# A minibinder on the sheet and loops of a YdhG-like protein

The binder covered a patch of beta strands and surrounding loops on a YdhG-like domain-containing protein from Caulobacteraceae, a surface mixing aromatic and aliphatic side chains with polar and charged ones. All the structures and binding outcomes here came from computation, and none was measured.

Target sequence: MAAEPKTRPTDASVDDFLDASPPARQADARAVRDLLSEIAGAPAVMWGPSIVGFGSYSTGGAKPMDWPLLGFSPRKTELVLYFASDFPEREALLERLGKHRSAVSCVYIKRLADIDLAVLRRLAEGSAAWTRAGHTTC

Starting binder: SKLYEKSLNKVLAQFPEKEAKLLREYIKKSPLYKKLVKTDEIKYKDPLIFFFMEQAFKYIPKVRKQLQ

In silico complex, binder last:
């Protein structure tokens, strides 16, 4: 069983994690880190062994836990970005994004050169705003 | 799949039992969950935890109102 992601931020180095990722994705991963940090208004923090997260919100309940407001994982052959799964502009923006694959909250991008960074910014902004507001679409 | 159920259970364990039961019902009947299960496109726990936490946040206000 693979190690599960942390549900809380760690003090592990994001720079060390990115330096250890595949060289072909390092520049793109650093650009994504800078973009999401700007939008979240928060520094990159490791959430377990492979998730770079930005900001947080609480699940509530008897034992509340935090989740990142925005996040991504550089993986062996692609970047995986996490956006809210159904905010209003989401699908229209994905249609304009460029080459990607998506499954619910996950958007998979091989290279930033394949996509429109302005559209990616709008996706991240829309996702963060939706999550902060506590609303869901539909 | 066993991965989806295991991931959902891990997320729901963070909520009191009464809330968890209703959250499971709302999440599993949702179009997004049904599409995810049908396509089986996510193979790793981290993305599933993200998705299920998002879904729990989506439904928790409705669940809490129902339990009042």
């Amino acid at each position: 069983m693979a190690a599960e992601p942390k549900t809380r931020p760690t003090d592990a180095s994001v720079d060390d994690f990115l330096d250890a990722s595949p060289p072909a994705r390092q520049a793109d991963a650093r650009a994504v880190r800078d973009l999401l940090s700007e939008i979240a208004g928060a520094p990159a923090v490791m959430w377990g062994p492979s998730i770079v997260g930005f900001g947080s919100y609480s699940t509530g309940g008897a034992k509340p836990m935090d989740w990142p407001l925005l996040g991504f994982s550089p993986r062996k052959t692609e970047l995986v970005l996490y956006f809210a799964s159904d905010f209003p502009e989401r699908e229209a923006l994905l249609e304009r994004l460029g080459k990607h694959r998506s499954a619910v909250s996950c958007v998979y991008i091989k290279r930033l050169a394949d996509i429109d960074l302005a559209v990616l910014r709008r996706l991240a902004e829309g996702s963060a705003a939706w999550t902060r507001a506590g609303h869901t679409t539909c | 799949s066993k991965l989806y159920e295991k991931s959902l259970n891990k997320v729901l364990a963070q909520f009191p039992e009464k809330e968890a039961k209703l959250l499971r019902e709302y999440i599993k009947k949702s179009p997004l969950y049904k599409k995810l299960v049908k396509t089986d496109e996510i193979k790793y726990k981290d993305p599933l935890i993200f998705f299920f936490m998002e879904q729990a946040f989506k439904y928790i206000p409705k669940v809490r109102k129902q339990l009042q």

The binder was a small helical protein that presented mainly helix 4 to the target. Each step was compared with the parent sequence, meaning the best design up to that point. Substitutions were always in the binder, and target residues are identified as such.

## The target-facing side of helix 4

Step 1 changed Lys58 to Ser, replacing a helix 4 residue that formed a salt bridge with the target's Asp86. The substitution was predicted to diminish binding sharply and was dropped. The variant had no reliable docked arrangement. Serine is short and uncharged, so loss of the ion pair was a plausible cause.

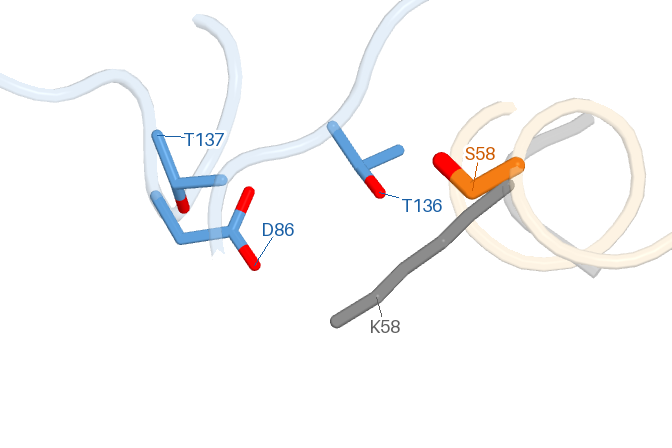
Lys58 to Ser, overlaid on the parent's pose near target Asp86, Thr136 and Thr137, with the old side chain gray, the new one orange and target residues blue. Dashes in these pictures mark polar contacts in a single prediction; only those that persist from model to model count as bonds in the text.

Step 2 changed the same salt-bridging Lys58 to Asn. This too was predicted to diminish binding greatly, leaving the parent unchanged and the variant's placement uncertain. Two neutral polar replacements suggested that lysine's charge or reach mattered. Binder Glu54 also lay close to target Asp86, and lysine may have offset their repulsion.

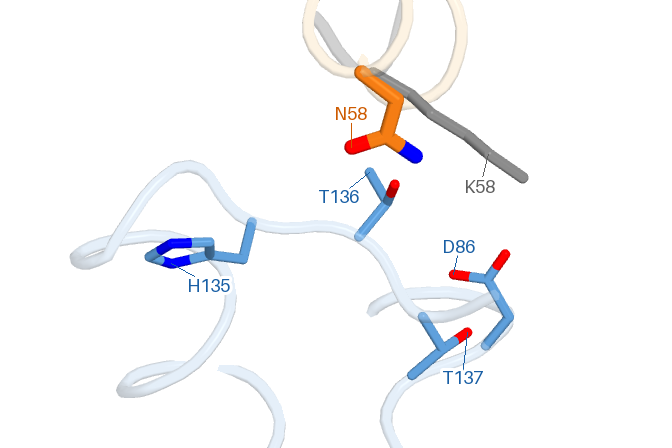
Lys58 to Asn, overlaid on the parent's pose near target Asp86, His135, Thr136 and Thr137.

Step 3 combined Phe51 to Leu with Phe57 to Leu, both in helix 4. Phe51 had rested on target Val104, and Phe57 on target Tyr57, Ser58 and Thr59. The pair was predicted to diminish binding severely and was discarded. No dependable pose emerged. Leucine keeps hydrophobicity but lacks a broad, flat ring, which may have mattered at either position.

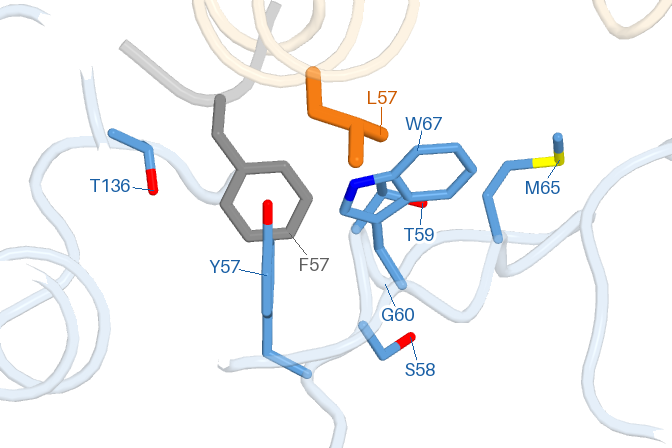
Phe57 to Leu, with target Tyr57, Ser58, Thr59, Met65 and Trp67.

## Helix 1 and the flanking contacts

Step 4 made Lys10 to Leu in helix 1 and Tyr44 to His in the loop before helix 4. The lysine had formed a salt bridge with target Glu4, while the tyrosine lay against target Arg75. Together they were predicted to boost binding, and both entered the parent sequence.

Leu10 only grazed the target's N-terminal segment, but binder Gln14 and Met53 gained contact with target Pro5. His44 stayed against Arg75 and added a hydrogen bond, which neutral histidine can accept. Either adjustment could have helped.

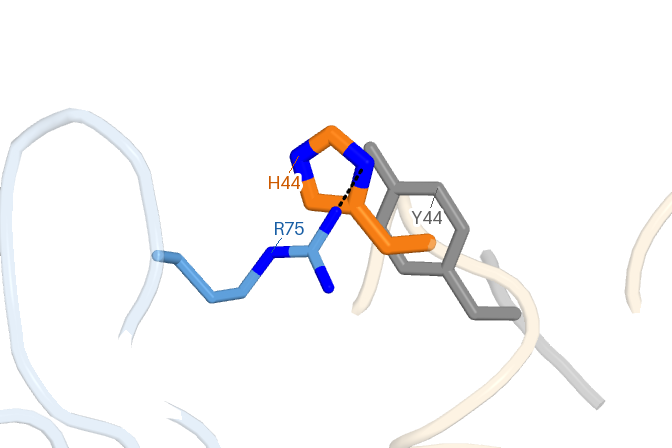
Tyr44 to His, beside target Arg75.

Step 5 paired Gln14 to Phe in helix 1 with Arg64 to Met in helix 4. Gln14 had touched target Pro5 and Met65, and Arg64 had hydrogen-bonded to the backbone of target Thr59 and Gly60. The combination was predicted to diminish binding and was not kept.

Phe14 met target Thr7 and Met65, while Met64 leaned on target Gly61. Methionine cannot replace arginine's hydrogen bonds, a possible cost, although His44 also left target Arg75 and new polar contacts formed elsewhere.

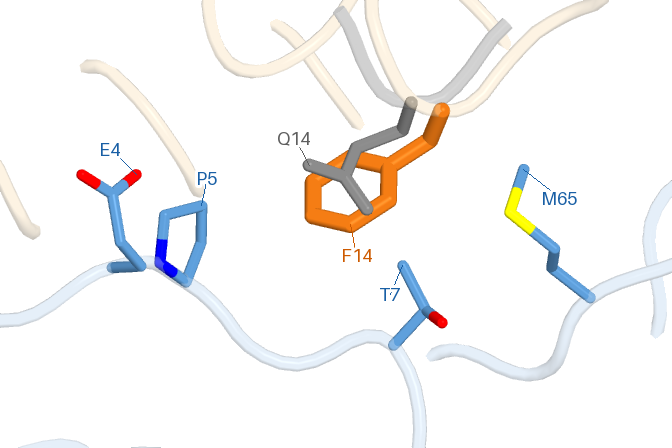
Gln14 to Phe, with target Glu4, Pro5, Thr7 and Met65.

## Helices 3 and 4 against the target's loops and sheet

Step 6 changed Leu32 to Lys in helix 3 and Glu54 to Met in helix 4. Both had touched target Ser85. Glu54 also contacted target Ala84 and hydrogen-bonded to Ser85's side chain and backbone, despite the nearby acidic Asp86. The variant was predicted to diminish binding heavily, so the parent stood.

Its docking could not be established. Losing glutamate's hydrogen bonds may have outweighed any relief of repulsion, or a charge may have suited Leu32's position poorly.

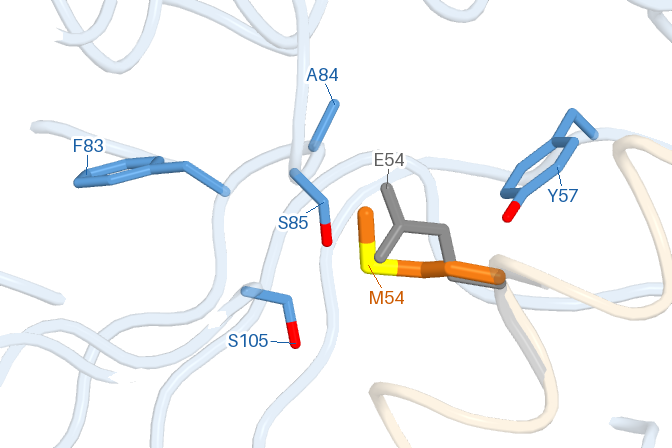
Glu54 to Met, overlaid on the parent's pose near target Tyr57, Phe83, Ala84, Ser85 and Ser105.

Step 7 changed Ile60 to Met, where helix 4 touched target Thr59. This was predicted to diminish binding, and isoleucine stayed. Methionine still reached Thr59, but binder Leu32, Pro47 and Met53 lost contacts with target Ser85, Tyr82 and Pro5, respectively. The stiffer, branched isoleucine may have seated the helix better.

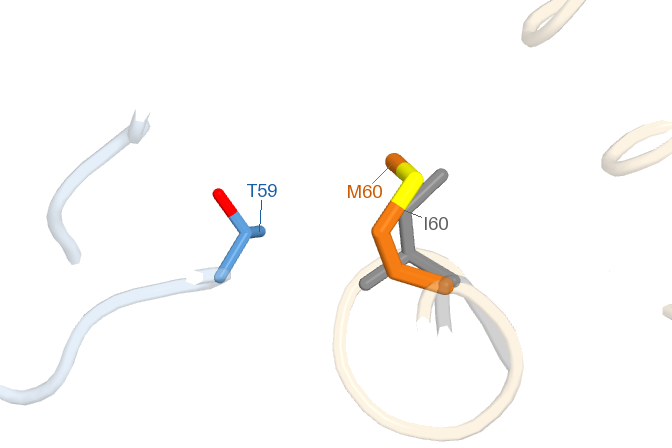
Ile60 to Met, beside target Thr59.

Step 8 changed Phe50 to Trp. This helix 4 ring had sat among target Ile51, Trp67, Pro68 and Tyr82. The substitution was predicted to boost binding and was carried forward. Tryptophan kept those neighbors and also reached target Leu70 and Gly71 in the sheet. Its larger ring probably filled hydrophobic space that phenylalanine left open, helped by glycine's lack of a side chain.

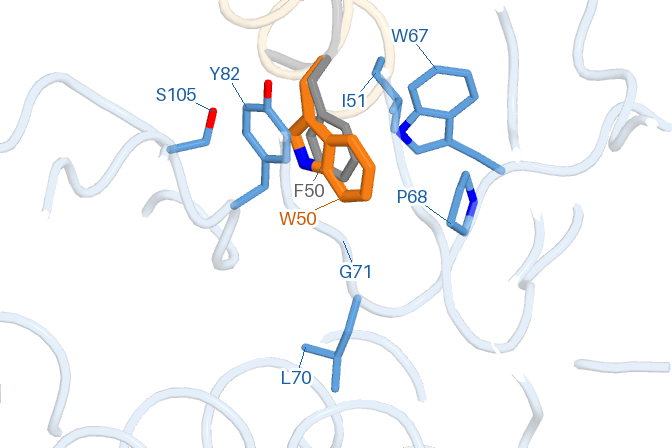
Phe50 to Trp, among target Ile51, Trp67, Pro68, Leu70, Gly71 and Tyr82.

## Around the target's Arg75 and Val104

Step 9 returned His44 to Tyr, replacing the loop residue that touched and hydrogen-bonded to target Arg75. Predicted binding was essentially unchanged, and histidine remained. Tyrosine lay against Arg75 without the hydrogen bond, suggesting that either ring served. That hinted at Leu10 as the source of step 4's gain, although the parent had since acquired Trp50.

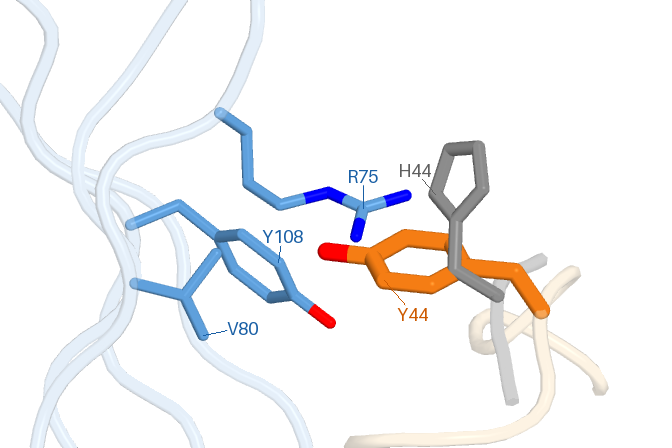
His44 to Tyr, with target Arg75, Val80 and Tyr108.

Step 10 changed Phe51 to Met, removing the helix 4 ring that lay on target Val104. On its own, this was predicted to diminish binding markedly, and it was rejected.

Methionine touched target Val104, Ser105 and Cys106, but the binder shifted. Glu54 lost its contact with target Ala84 and a hydrogen bond to Ser85, and His44 lost its hydrogen bond to target Arg75. The rigid ring probably held the binder in register, consistent with the leucine variant in step 3.

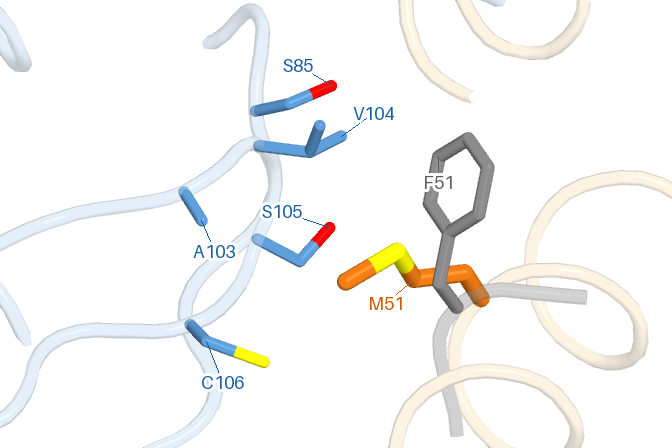
Phe51 to Met, with target Ser85, Ala103, Val104, Ser105 and Cys106.

Step 11 combined Leu36 to Arg in helix 3 with Glu41 to Leu in the following loop. Leu36 had covered target Val104, and Glu41 had made a backbone hydrogen bond to target Arg101. The two were predicted to diminish binding, and neither was retained.

Neither new residue held a lasting target contact, and His44 came away from target Arg75. Arginine is a poor match for a hydrophobic valine, but the loop substitution could equally have contributed.

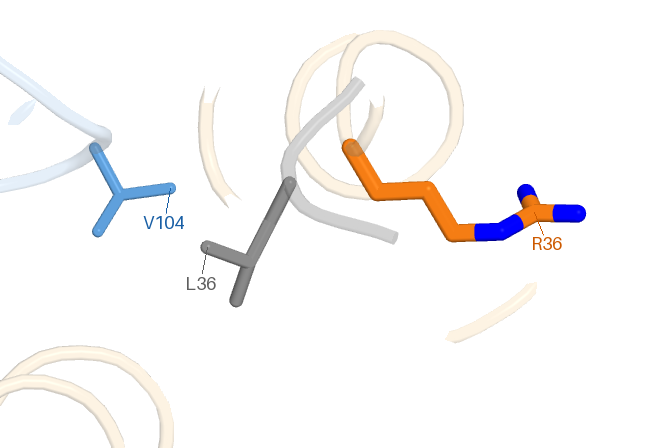
Leu36 to Arg, near target Val104.

Step 12 changed Pro47 to Asp near the start of helix 4, where proline had rested on target Tyr82. The substitution was predicted to boost binding substantially and joined the parent sequence.

Aspartate formed a salt bridge with target Arg75, hydrogen-bonded to target Tyr82 and Tyr108, and fitted against both tyrosines and Cys106. His44 gave up its own hydrogen bond to Arg75. A guanidinium group and tyrosine hydroxyls make good partners for a carboxylate, so aspartate probably satisfied polar groups that proline could not.

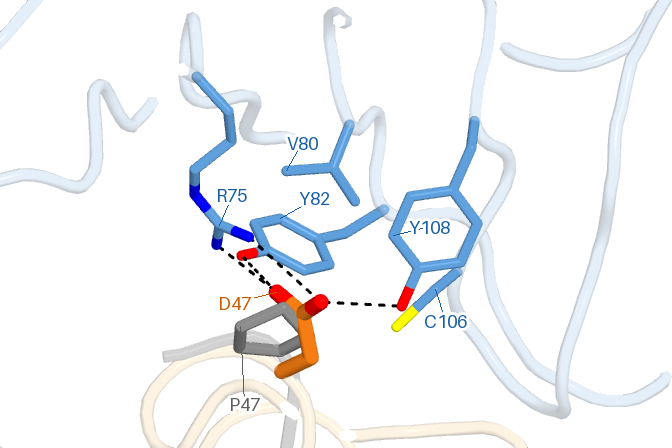
Pro47 to Asp, with target Arg75, Val80, Tyr82, Cys106 and Tyr108.

## Hydrophobic contacts across the interface

Step 13 changed Leu32 to Ile, at the helix 3 contact with target Ser85. Binding was predicted to stay about level, so leucine was kept. Isoleucine touched target Val104 instead, and binder Glu54 gained a hydrogen bond to target Ser105. The position apparently accepted either aliphatic shape.

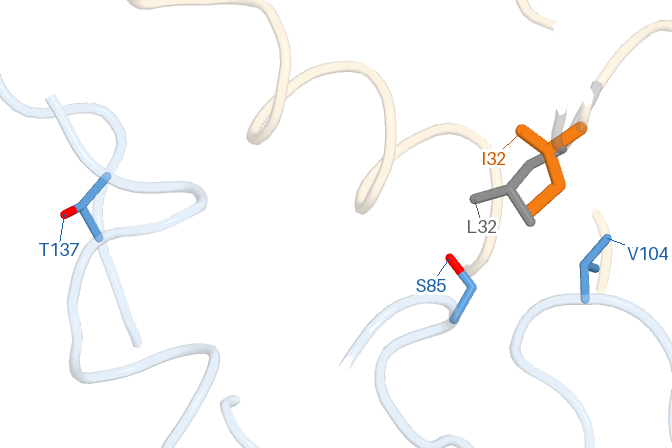
Leu32 to Ile, with target Ser85, Val104 and Thr137.

Step 14 changed Phe57 to His. The helix 4 phenylalanine had spanned target Tyr57, Ser58, Thr59, Met65, Asp66 and Trp67. The swap left predicted binding much the same and was not adopted. Histidine lost Met65 and Asp66 but kept the rest, while binder Phe15 reached target Thr59. A smaller, more polar ring seemed sufficient here.

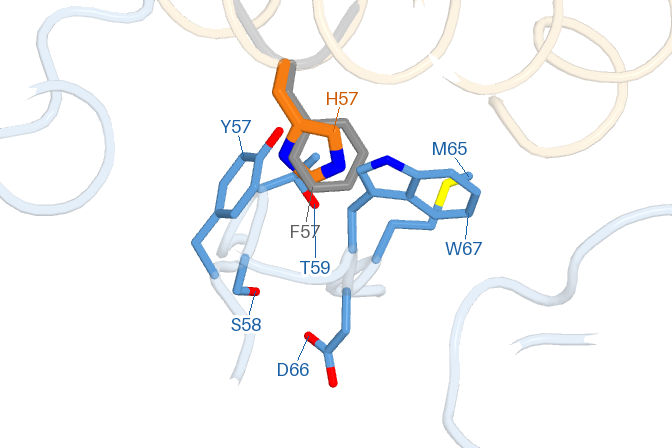
Phe57 to His, with target Tyr57, Ser58, Thr59, Met65, Asp66 and Trp67.

Step 15 changed Leu10 to Val in helix 1, where leucine only brushed target Pro5. No appreciable change in binding was predicted, and Leu10 stayed. Valine touched target Glu4, suggesting that exact shape mattered little at this edge.

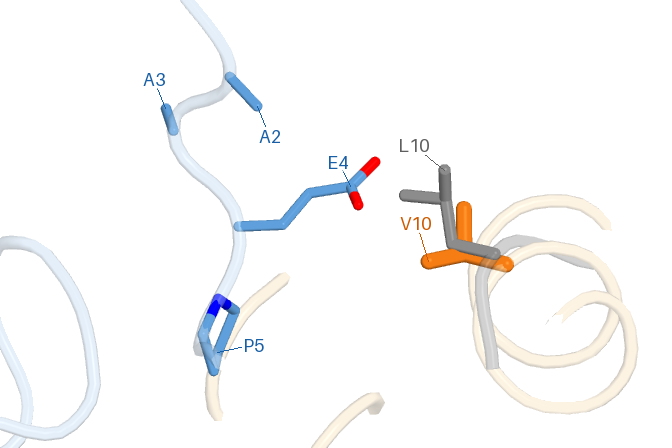
Leu10 to Val, with target Ala2, Ala3, Glu4 and Pro5.

Step 16 combined Ile42 to Met with Trp50 to Phe. The loop isoleucine had touched target Ala103, and the tryptophan had filled the pocket reaching target Leu70 and Gly71. This variant was predicted to diminish binding and was set aside.

Met42 extended to target Val104 and Cys106, while Phe50 lost Leu70 and Gly71. Given step 8, the smaller ring was the likelier cause, though methionine's own effect was not isolated.

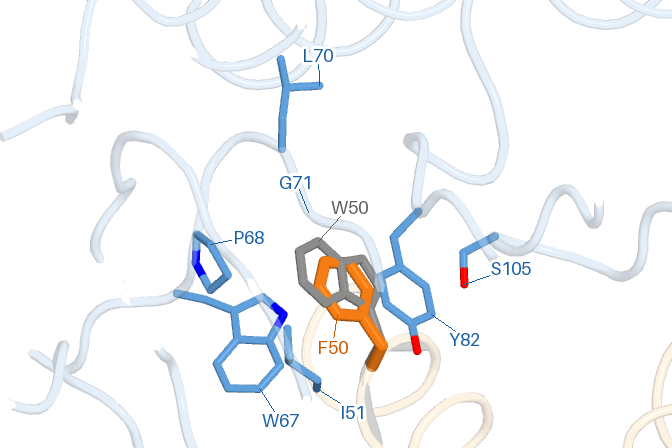
Trp50 to Phe, among target Ile51, Trp67, Pro68, Leu70, Gly71 and Tyr82.

## The whole interface

The best design came from step 12 and carried Lys10 to Leu, Tyr44 to His, Pro47 to Asp and Phe50 to Trp. It was predicted to bind far better than the starting binder, with a confidently modelled interface.

Final binder: SKLYEKSLNLVLAQFPEKEAKLLREYIKKSPLYKKLVKTDEIKHKDDLIWFFMEQAFKYIPKVRKQLQ

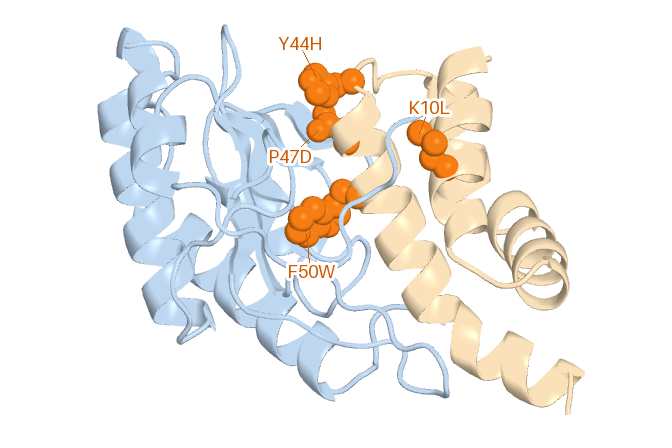
The final complex, with the target pale blue, the binder pale orange and side chains differing from the start as orange spheres.

The predictions favored an interface carried by helix 4. They called for aspartate at binder position 47, facing target Arg75, Tyr82 and Tyr108, and tryptophan at 50, filling the pocket down to target Leu70 and Gly71. They also favored phenylalanine at 51 against target Val104 and isoleucine at 60 against target Thr59. Lysine was preferred at 58, although its salt bridge was not evident in the final model.

Support for keeping the binder's hydrogen-bonding Glu54 and Arg64 and hydrophobic Leu36 was less direct, since each changed only alongside another residue. Either tested ring served at 44, phenylalanine or histidine at 57, and similar aliphatic residues at 10 and 32. The predictions argued against short neutral side chains at 58, flexible methionine at 51 or 60, and a smaller ring at 50.